# Minibinder designs against 5-hydroxyisourate hydrolase

The target is 5-hydroxyisourate hydrolase from Clupeocephala.

Target sequence: MAAPTPGGPLTTHVLNTADGVPGAHIDLSVHRLDPKLVLWNLITLGSTDEHGRCSGLITKEAFTAGMYKIRFETGQYWENLGQTSFYPYVEIVFTITDLDQTFHLPLLLSRYAYTTYRGR

Starting binder: MSPSEEADRELAAVERMLDRVWYDDNATKEEADEVMERGREIRRRFHSPEAAARLERVFAMAFLKYLDIEFQ

Modelled complex:
Amino acid sequence: MAAPTPGGPLTTHVLNTADGVPGAHIDLSVHRLDPKLVLWNLITLGSTDEHGRCSGLITKEAFTAGMYKIRFETGQYWENLGQTSFYPYVEIVFTITDLDQTFHLPLLLSRYAYTTYRGR
Amino acid sequence: MSPSEEADRELAAVERMLDRVWYDDNATKEEADEVMERGREIRRRFHSPEAAARLERVFAMAFLKYLDIEFQ
Repeated sequence: MAAPTPGGPLTTHVLNTADGVPGAHIDLSVHRLDPKLVLWNLITLGSTDEHGRCSGLITKEAFTAGMYKIRFETGQYWENLGQTSFYPYVEIVFTITDLDQTFHLPLLLSRYAYTTYRGR
Repeated sequence: MSPSEEADRELAAVERMLDRVWYDDNATKEEADEVMERGREIRRRFHSPEAAARLERVFAMAFLKYLDIEFQ
């Protein structure tokens, strides 16, 4: 089955670099910082699919400039594989200023390290 | 050939395959996926810490190349 095209203004794609396979079925959440209250507001709960992708994390209507974070439940991922990780979860915090673009945030995940960068 | 020498040969081969794809501006996503598939085959056969570390680098770089091609 073909993977859906990336949808919405914010997407992610996870690779398990230890095994060279998609980081499939990883639960995640998206929050945006309310600058007045200095509190993280939950925007979306989601999970990666069998190809390690997650789209539809936020609607275009809800996508405003500000500070966001994506929390990946990576500890649970490793536990479900019968392994452990030093990191109980991973959070990636980033700022959005140009709403005319889409943002793809990959996650390269191993038991002892993770890497992300801003894709186009 | 000893198991250690066989592992090194297989790892070196996939590392060369990765290098060809990495430095080829005309590489395709399918070619990056081929590197990953070859790496997974090696991963199933060889389990030493050295093999794991070398393959982790191969998988990471192949994925980065895949994404670079996809989002050009």

All structures and binding outcomes here are computational predictions, and none has been measured.

## Tyrosine in place of Met36

With tyrosine in place of Met36, on the starting binder's second helix, predicted affinity decreases sharply. The methionine rests against the target's Leu15, whereas the tyrosine design cannot be placed reliably on the target, leaving the cause unclear. The starting binder remains the running best.

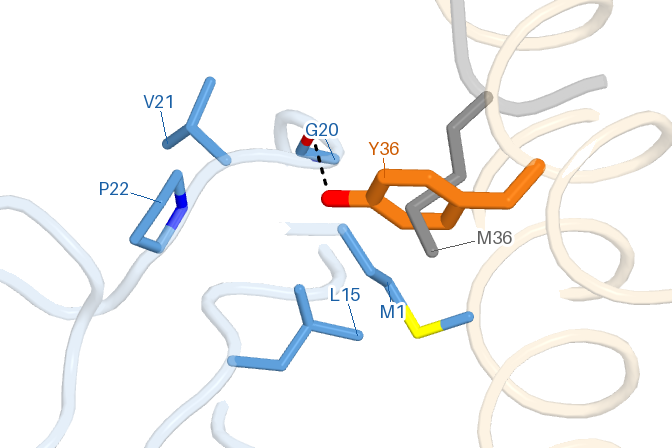
Tyrosine (orange) in place of Met36 (gray), with target residues including Leu15, Gly20 and Val21 in blue. Here and below, any dashes link polar atoms that lie close in one sampled model; only those that persist from model to model count as bonds in the text.

## Asparagine in place of Phe59

Asparagine in place of Phe59, on the third helix, scores below the running best. The phenylalanine ring covers the target from Thr17 to Gly20. Asparagine hydrogen-bonds to the Thr17 backbone but no longer touches Ala18 or Asp19, and the bond apparently fails to repay the lost coverage.

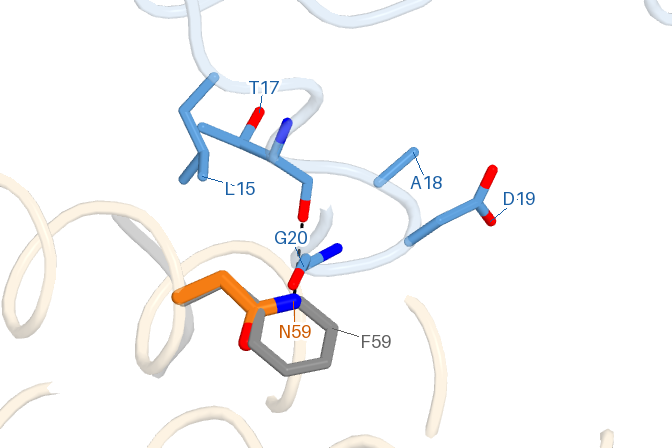
Asparagine in place of Phe59, beside target Leu15 and Thr17 through Gly20.

## Glutamate in place of Tyr66

Glutamate in place of Tyr66, on the third helix, leaves predicted affinity about the same and is not kept. The tyrosine's hydrogen bond to target Arg53 disappears, and glutamate finds no lasting partner despite its complementary charge. Elsewhere, binder Phe63 gains contact with target Pro106.

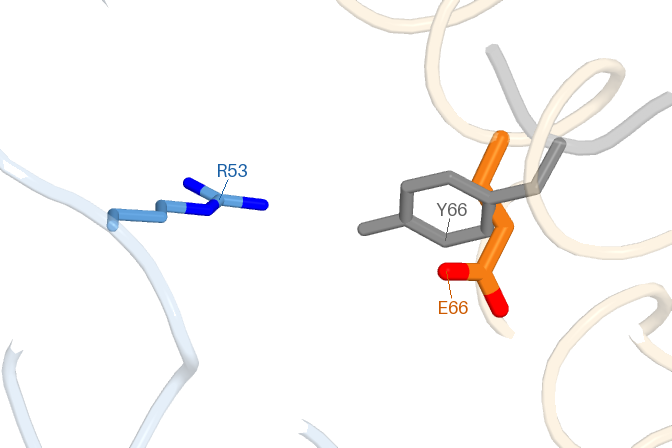
Glutamate in place of Tyr66, with target Arg53.

## Isoleucine in place of Tyr66

Isoleucine in place of Tyr66 scores about level with the running best, which stands. The bond to target Arg53 is lost again, while binder Met36 and Phe63 reach target Gly20 and Pro106, respectively. The tyrosine's hydrogen bond seems dispensable.

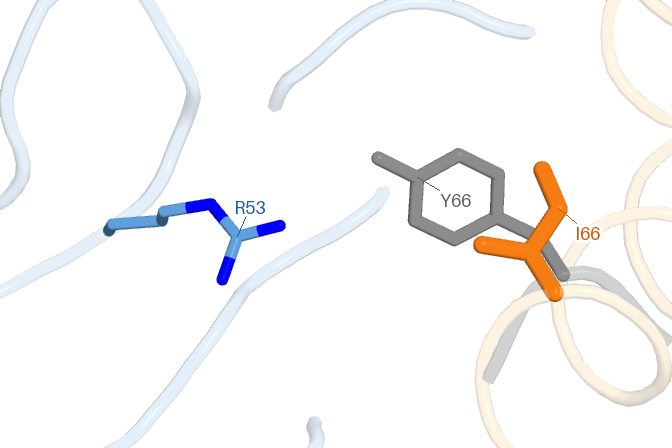
Isoleucine in place of Tyr66, with target Arg53.

## Aspartate in place of Glu56, alanine in place of Glu70

With aspartate in place of Glu56 and alanine in place of Glu70, both on the third helix, the modelled interaction gets much weaker. The shorter aspartate keeps a hydrogen bond to target Thr17 but loses that to Ser110. Alanine removes the salt bridge to target Arg53. Either loss, or both, could be responsible.

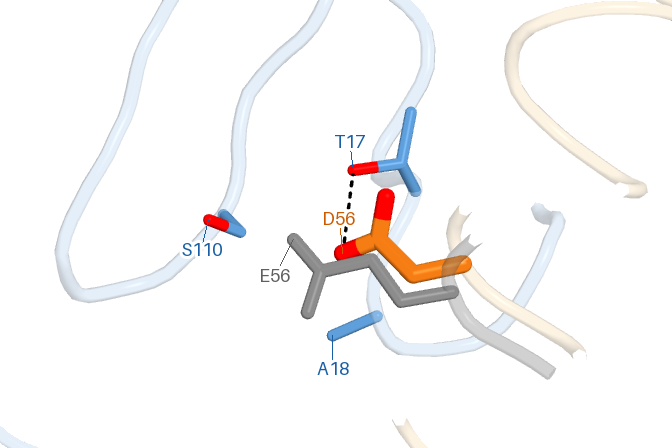
Aspartate in place of Glu56, near target Thr17, Ala18 and Ser110.

## Histidine in place of Arg40

Histidine in place of Arg40, on the second helix, scores far below the running best. Arginine lies against target Gly20 and donates a hydrogen bond to its backbone. The histidine design has no dependable bound arrangement, perhaps because the shorter side chain cannot span the gap.

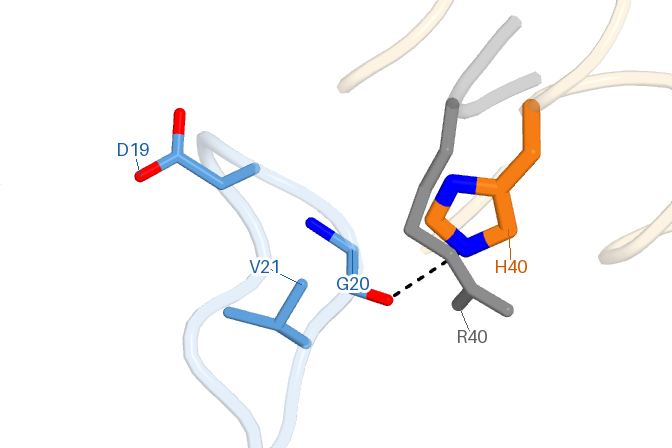
Histidine in place of Arg40, with target Asp19, Gly20 and Val21.

## Glutamate in place of Tyr23, asparagine in place of Phe71

Predicted affinity hardly moves with glutamate in place of Tyr23 and asparagine in place of Phe71, and neither is carried forward. Binder position 23, on the first helix, has no persistent target contact either way. At the end of the third helix, Phe71 leans on target His104 and Arg120, while asparagine only grazes His104. The phenyl ring may therefore contribute little.

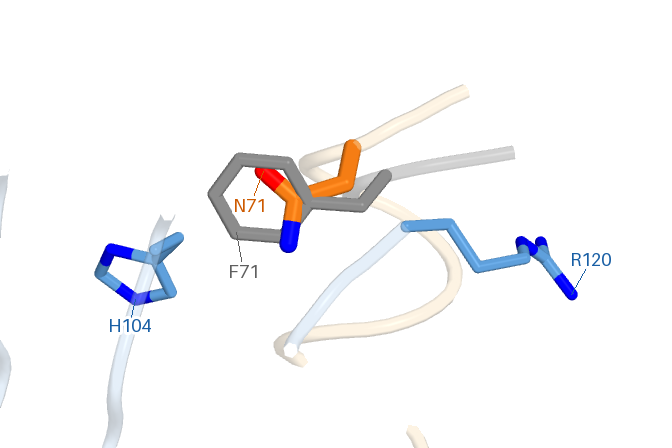
Asparagine in place of Phe71, with target His104 and Arg120.

## Isoleucine in place of Phe59

Isoleucine in place of Phe59 is expected to reduce affinity greatly. No convincing complex emerges, although both side chains are hydrophobic. A branched aliphatic group probably cannot cover the target's Thr17 to Gly20 stretch as a broad, flat ring does.

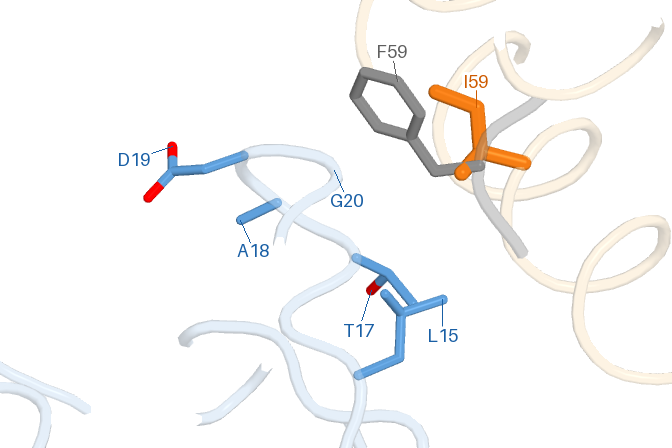
Isoleucine in place of Phe59, beside target Leu15 and Thr17 through Gly20.

## Glutamate in place of Arg40

The modelled interaction gets far weaker with glutamate in place of Arg40, and the binder's placement becomes uncertain. Glutamate cannot donate arginine's hydrogen bond to the target's Gly20 backbone, and its negative charge may also be unwelcome near target Asp19.

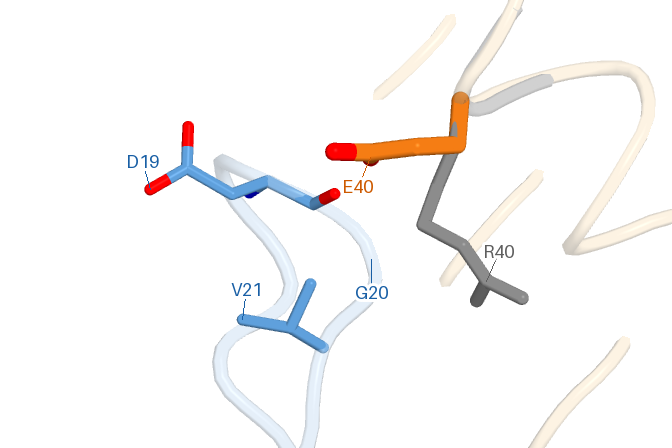
Glutamate in place of Arg40, laid onto the earlier design's pose, with target Asp19, Gly20 and Val21.

## Alanine in place of Leu67

With alanine in place of Leu67, on the third helix, predicted affinity decreases. Leucine sits against target Pro106 and Tyr117, whereas alanine merely brushes His104 and Pro106. Binder Phe63 picks up target Pro106, but binder Met36 loses target Leu15. A methyl group seems too small to engage this patch.

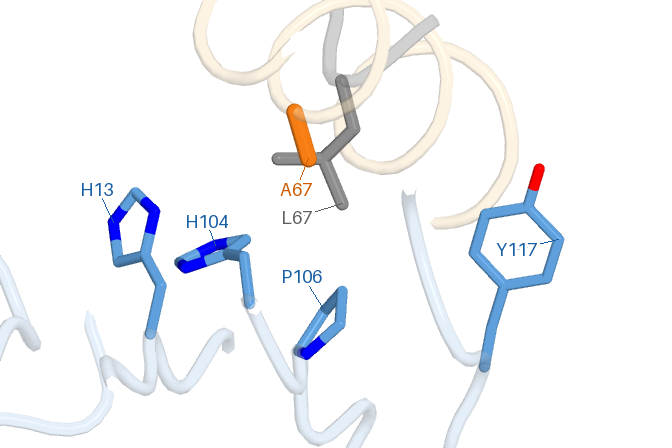
Alanine in place of Leu67, among target His13, His104, Pro106 and Tyr117.

## Tyrosine in place of Met36, asparagine in place of Glu56

A design with tyrosine in place of Met36 and asparagine in place of Glu56 scores far below the running best. The original residues contact target Leu15, Thr17 and Ser110, but the new complex is too uncertain to interpret. Tyrosine alone already brings a large predicted loss, so the asparagine's effect is unknown.

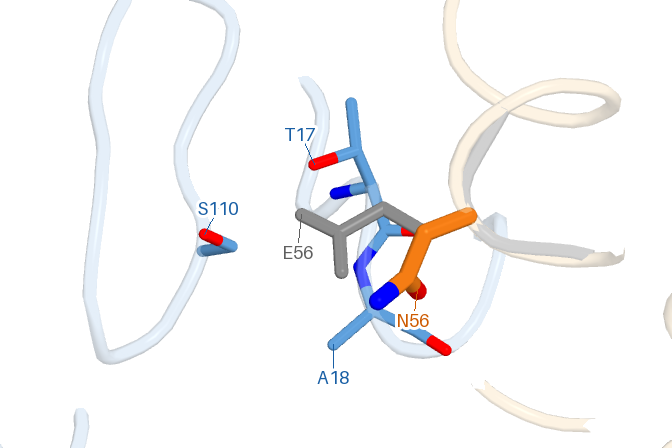
Asparagine in place of Glu56, laid onto the earlier design's pose, with target Thr17, Ala18 and Ser110.

## Asparagine in place of Arg40

Asparagine in place of Arg40 is expected to reduce affinity steeply, and no trustworthy binding geometry results. Asparagine can donate hydrogen bonds but is short and neutral. Together with the histidine and glutamate designs, this suggests that arginine's reach to target Gly20, its positive charge, or both matter.

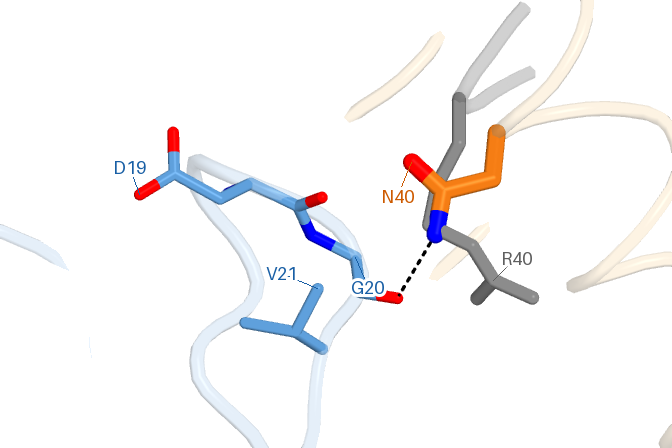
Asparagine in place of Arg40, with target Asp19, Gly20 and Val21.

## Phenylalanine in place of Met36

With phenylalanine in place of Met36, predicted affinity increases, and this design becomes the running best. The ring keeps methionine's contact with target Leu15, and binder Phe63 adds contact with target Pro106. A larger nonpolar face plausibly suits Leu15. Tyrosine differs only by a hydroxyl, so that group's bulk or polarity is the likely reason for its opposite result.

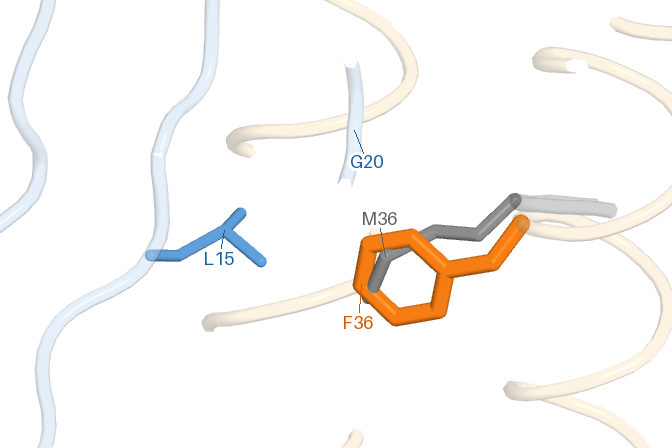
Phenylalanine in place of Met36, with target Leu15 and Gly20.

## Methionine in place of Leu64, histidine in place of Phe71

The modelled interaction gets stronger with methionine in place of Leu64 and histidine in place of Phe71, and both join Phe36 in the running best. On the third helix, Met64 retains target Tyr117 but gives up Leu108, while His71 touches target His104 as phenylalanine does. These contacts do not explain the gain, and neither replacement can be credited alone.

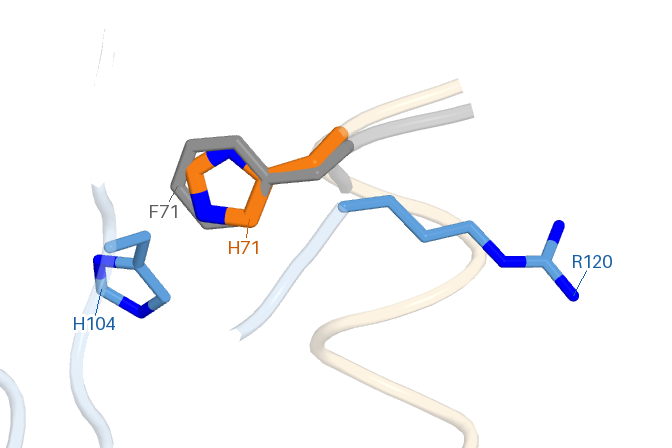
Histidine in place of Phe71, with target His104 and Arg120.

## Leucine in place of Met64 and His71

Leucine in place of both Met64 and His71 scores below the running best, so methionine and histidine stay. Binder Leu64 recovers target Leu108 and binder Leu67 regains target Tyr117, while position 71 shifts from target His104 to Gly119. Added hydrophobic contact is evidently no guarantee of improvement, though the two replacements cannot be separated.

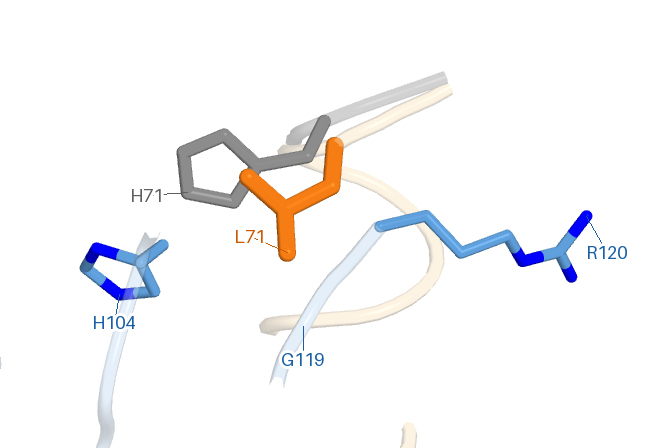
Leucine in place of His71, with target His104, Gly119 and Arg120.

## Arginine in place of Glu56

Arginine in place of Glu56 leaves predicted affinity essentially unchanged and is not adopted. In the running best, glutamate simply rests on target Thr17, and arginine only skims Thr17 and Ala18. Tolerance of a charge reversal hints that losing Glu70 matters more in the earlier Asp56 and Ala70 design, although no design tests that alone.

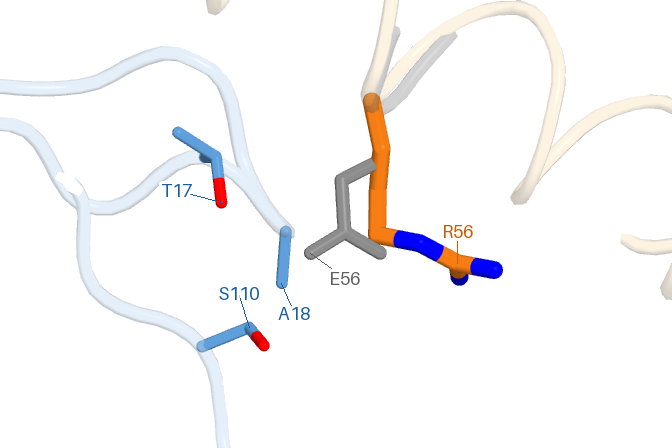
Arginine in place of Glu56, near target Thr17, Ala18 and Ser110.

## Alanine in place of Glu56, serine in place of Leu67

Alanine in place of Glu56 together with serine in place of Leu67 is expected to reduce affinity, and both are dropped. Alanine scarcely reaches target Thr17, which binder Phe59 also lets go. Serine trades leucine's contacts with target His13 and Pro106 for a hydrogen bond to His104. New contacts from binder Ala60 and Phe63 to target Leu108 and Val14, respectively, apparently do not compensate.

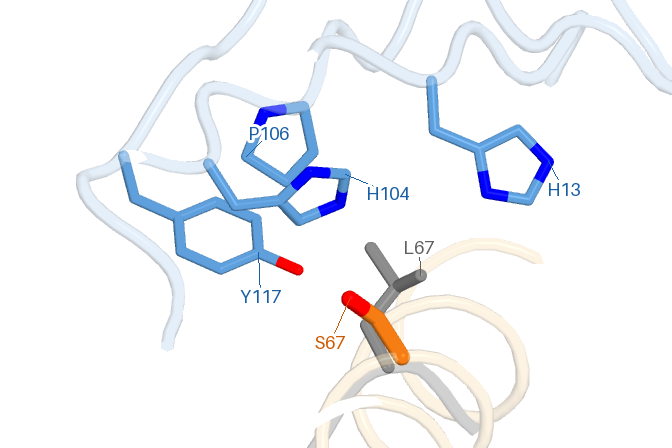
Serine in place of Leu67, among target His13, His104, Pro106 and Tyr117.

## Glutamate in place of Leu67

Glutamate in place of Leu67 scores above the running best and is kept. It gives up target Pro106 but still lies against His13, and it hydrogen-bonds to both His13 and His104. Its length probably preserves some packing while letting the carboxylate bridge the histidines, which neither alanine nor serine does.

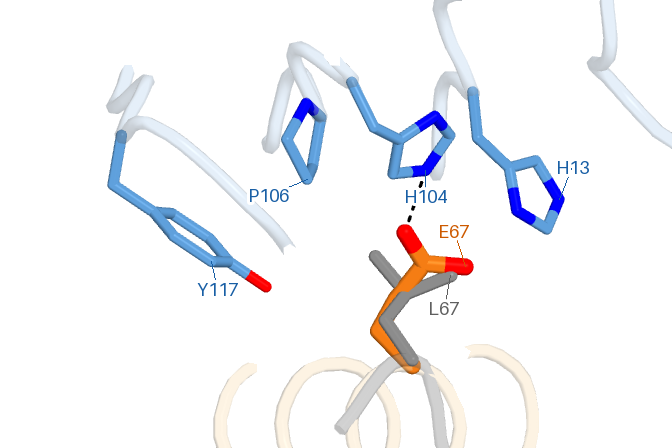
Glutamate in place of Leu67, among target His13, His104, Pro106 and Tyr117.

## Phe36, Met64, Glu67 and His71 together

The best design overall combines these four replacements, and its predicted affinity is far above that of the starting binder.

Final binder: MSPSEEADRELAAVERMLDRVWYDDNATKEEADEVFERGREIRRRFHSPEAAARLERVFAMAFMKYEDIEHQ

Its interface is modelled with confidence. Binder His71 now hydrogen-bonds to target His104 and touches Arg120, which also forms a salt bridge with binder Asp68.

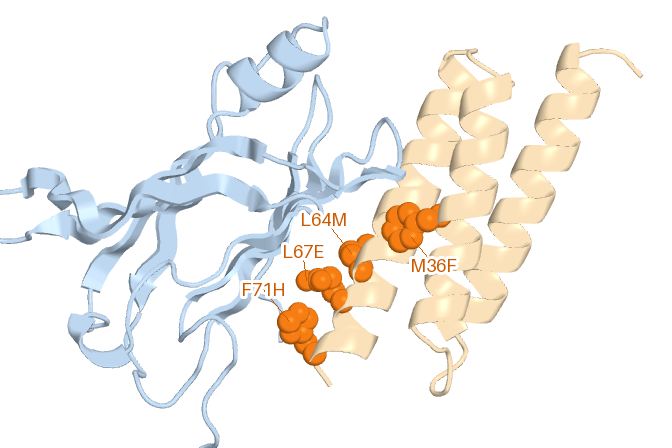
The final complex, with the target pale blue, the binder pale orange and the side chains that differ from the start as orange spheres.

## What the target wants from a binder

Around the target's Leu15 to Gly20 stretch, the predictions favor phenylalanine at binder positions 36 and 59 for broad nonpolar cover, and arginine at 40 to reach the Gly20 backbone. At target His13 and His104, they favor a long hydrogen-bond acceptor, glutamate, at binder position 67. Binder Met64 and His71, facing target Tyr117 and His104, are supported as a pair.

Binder Arg43 pairs with target Asp19, binder Glu70 pairs with target Arg53, and binder Phe63 covers target His13, Leu15, Pro106 and Leu108. These look worth keeping, though none is replaced on its own. Binder positions 56 and 66 appear more permissive.

The predictions argue against tyrosine at 36, shorter or acidic side chains at 40, losing the ring at 59, and trimming 67 to alanine.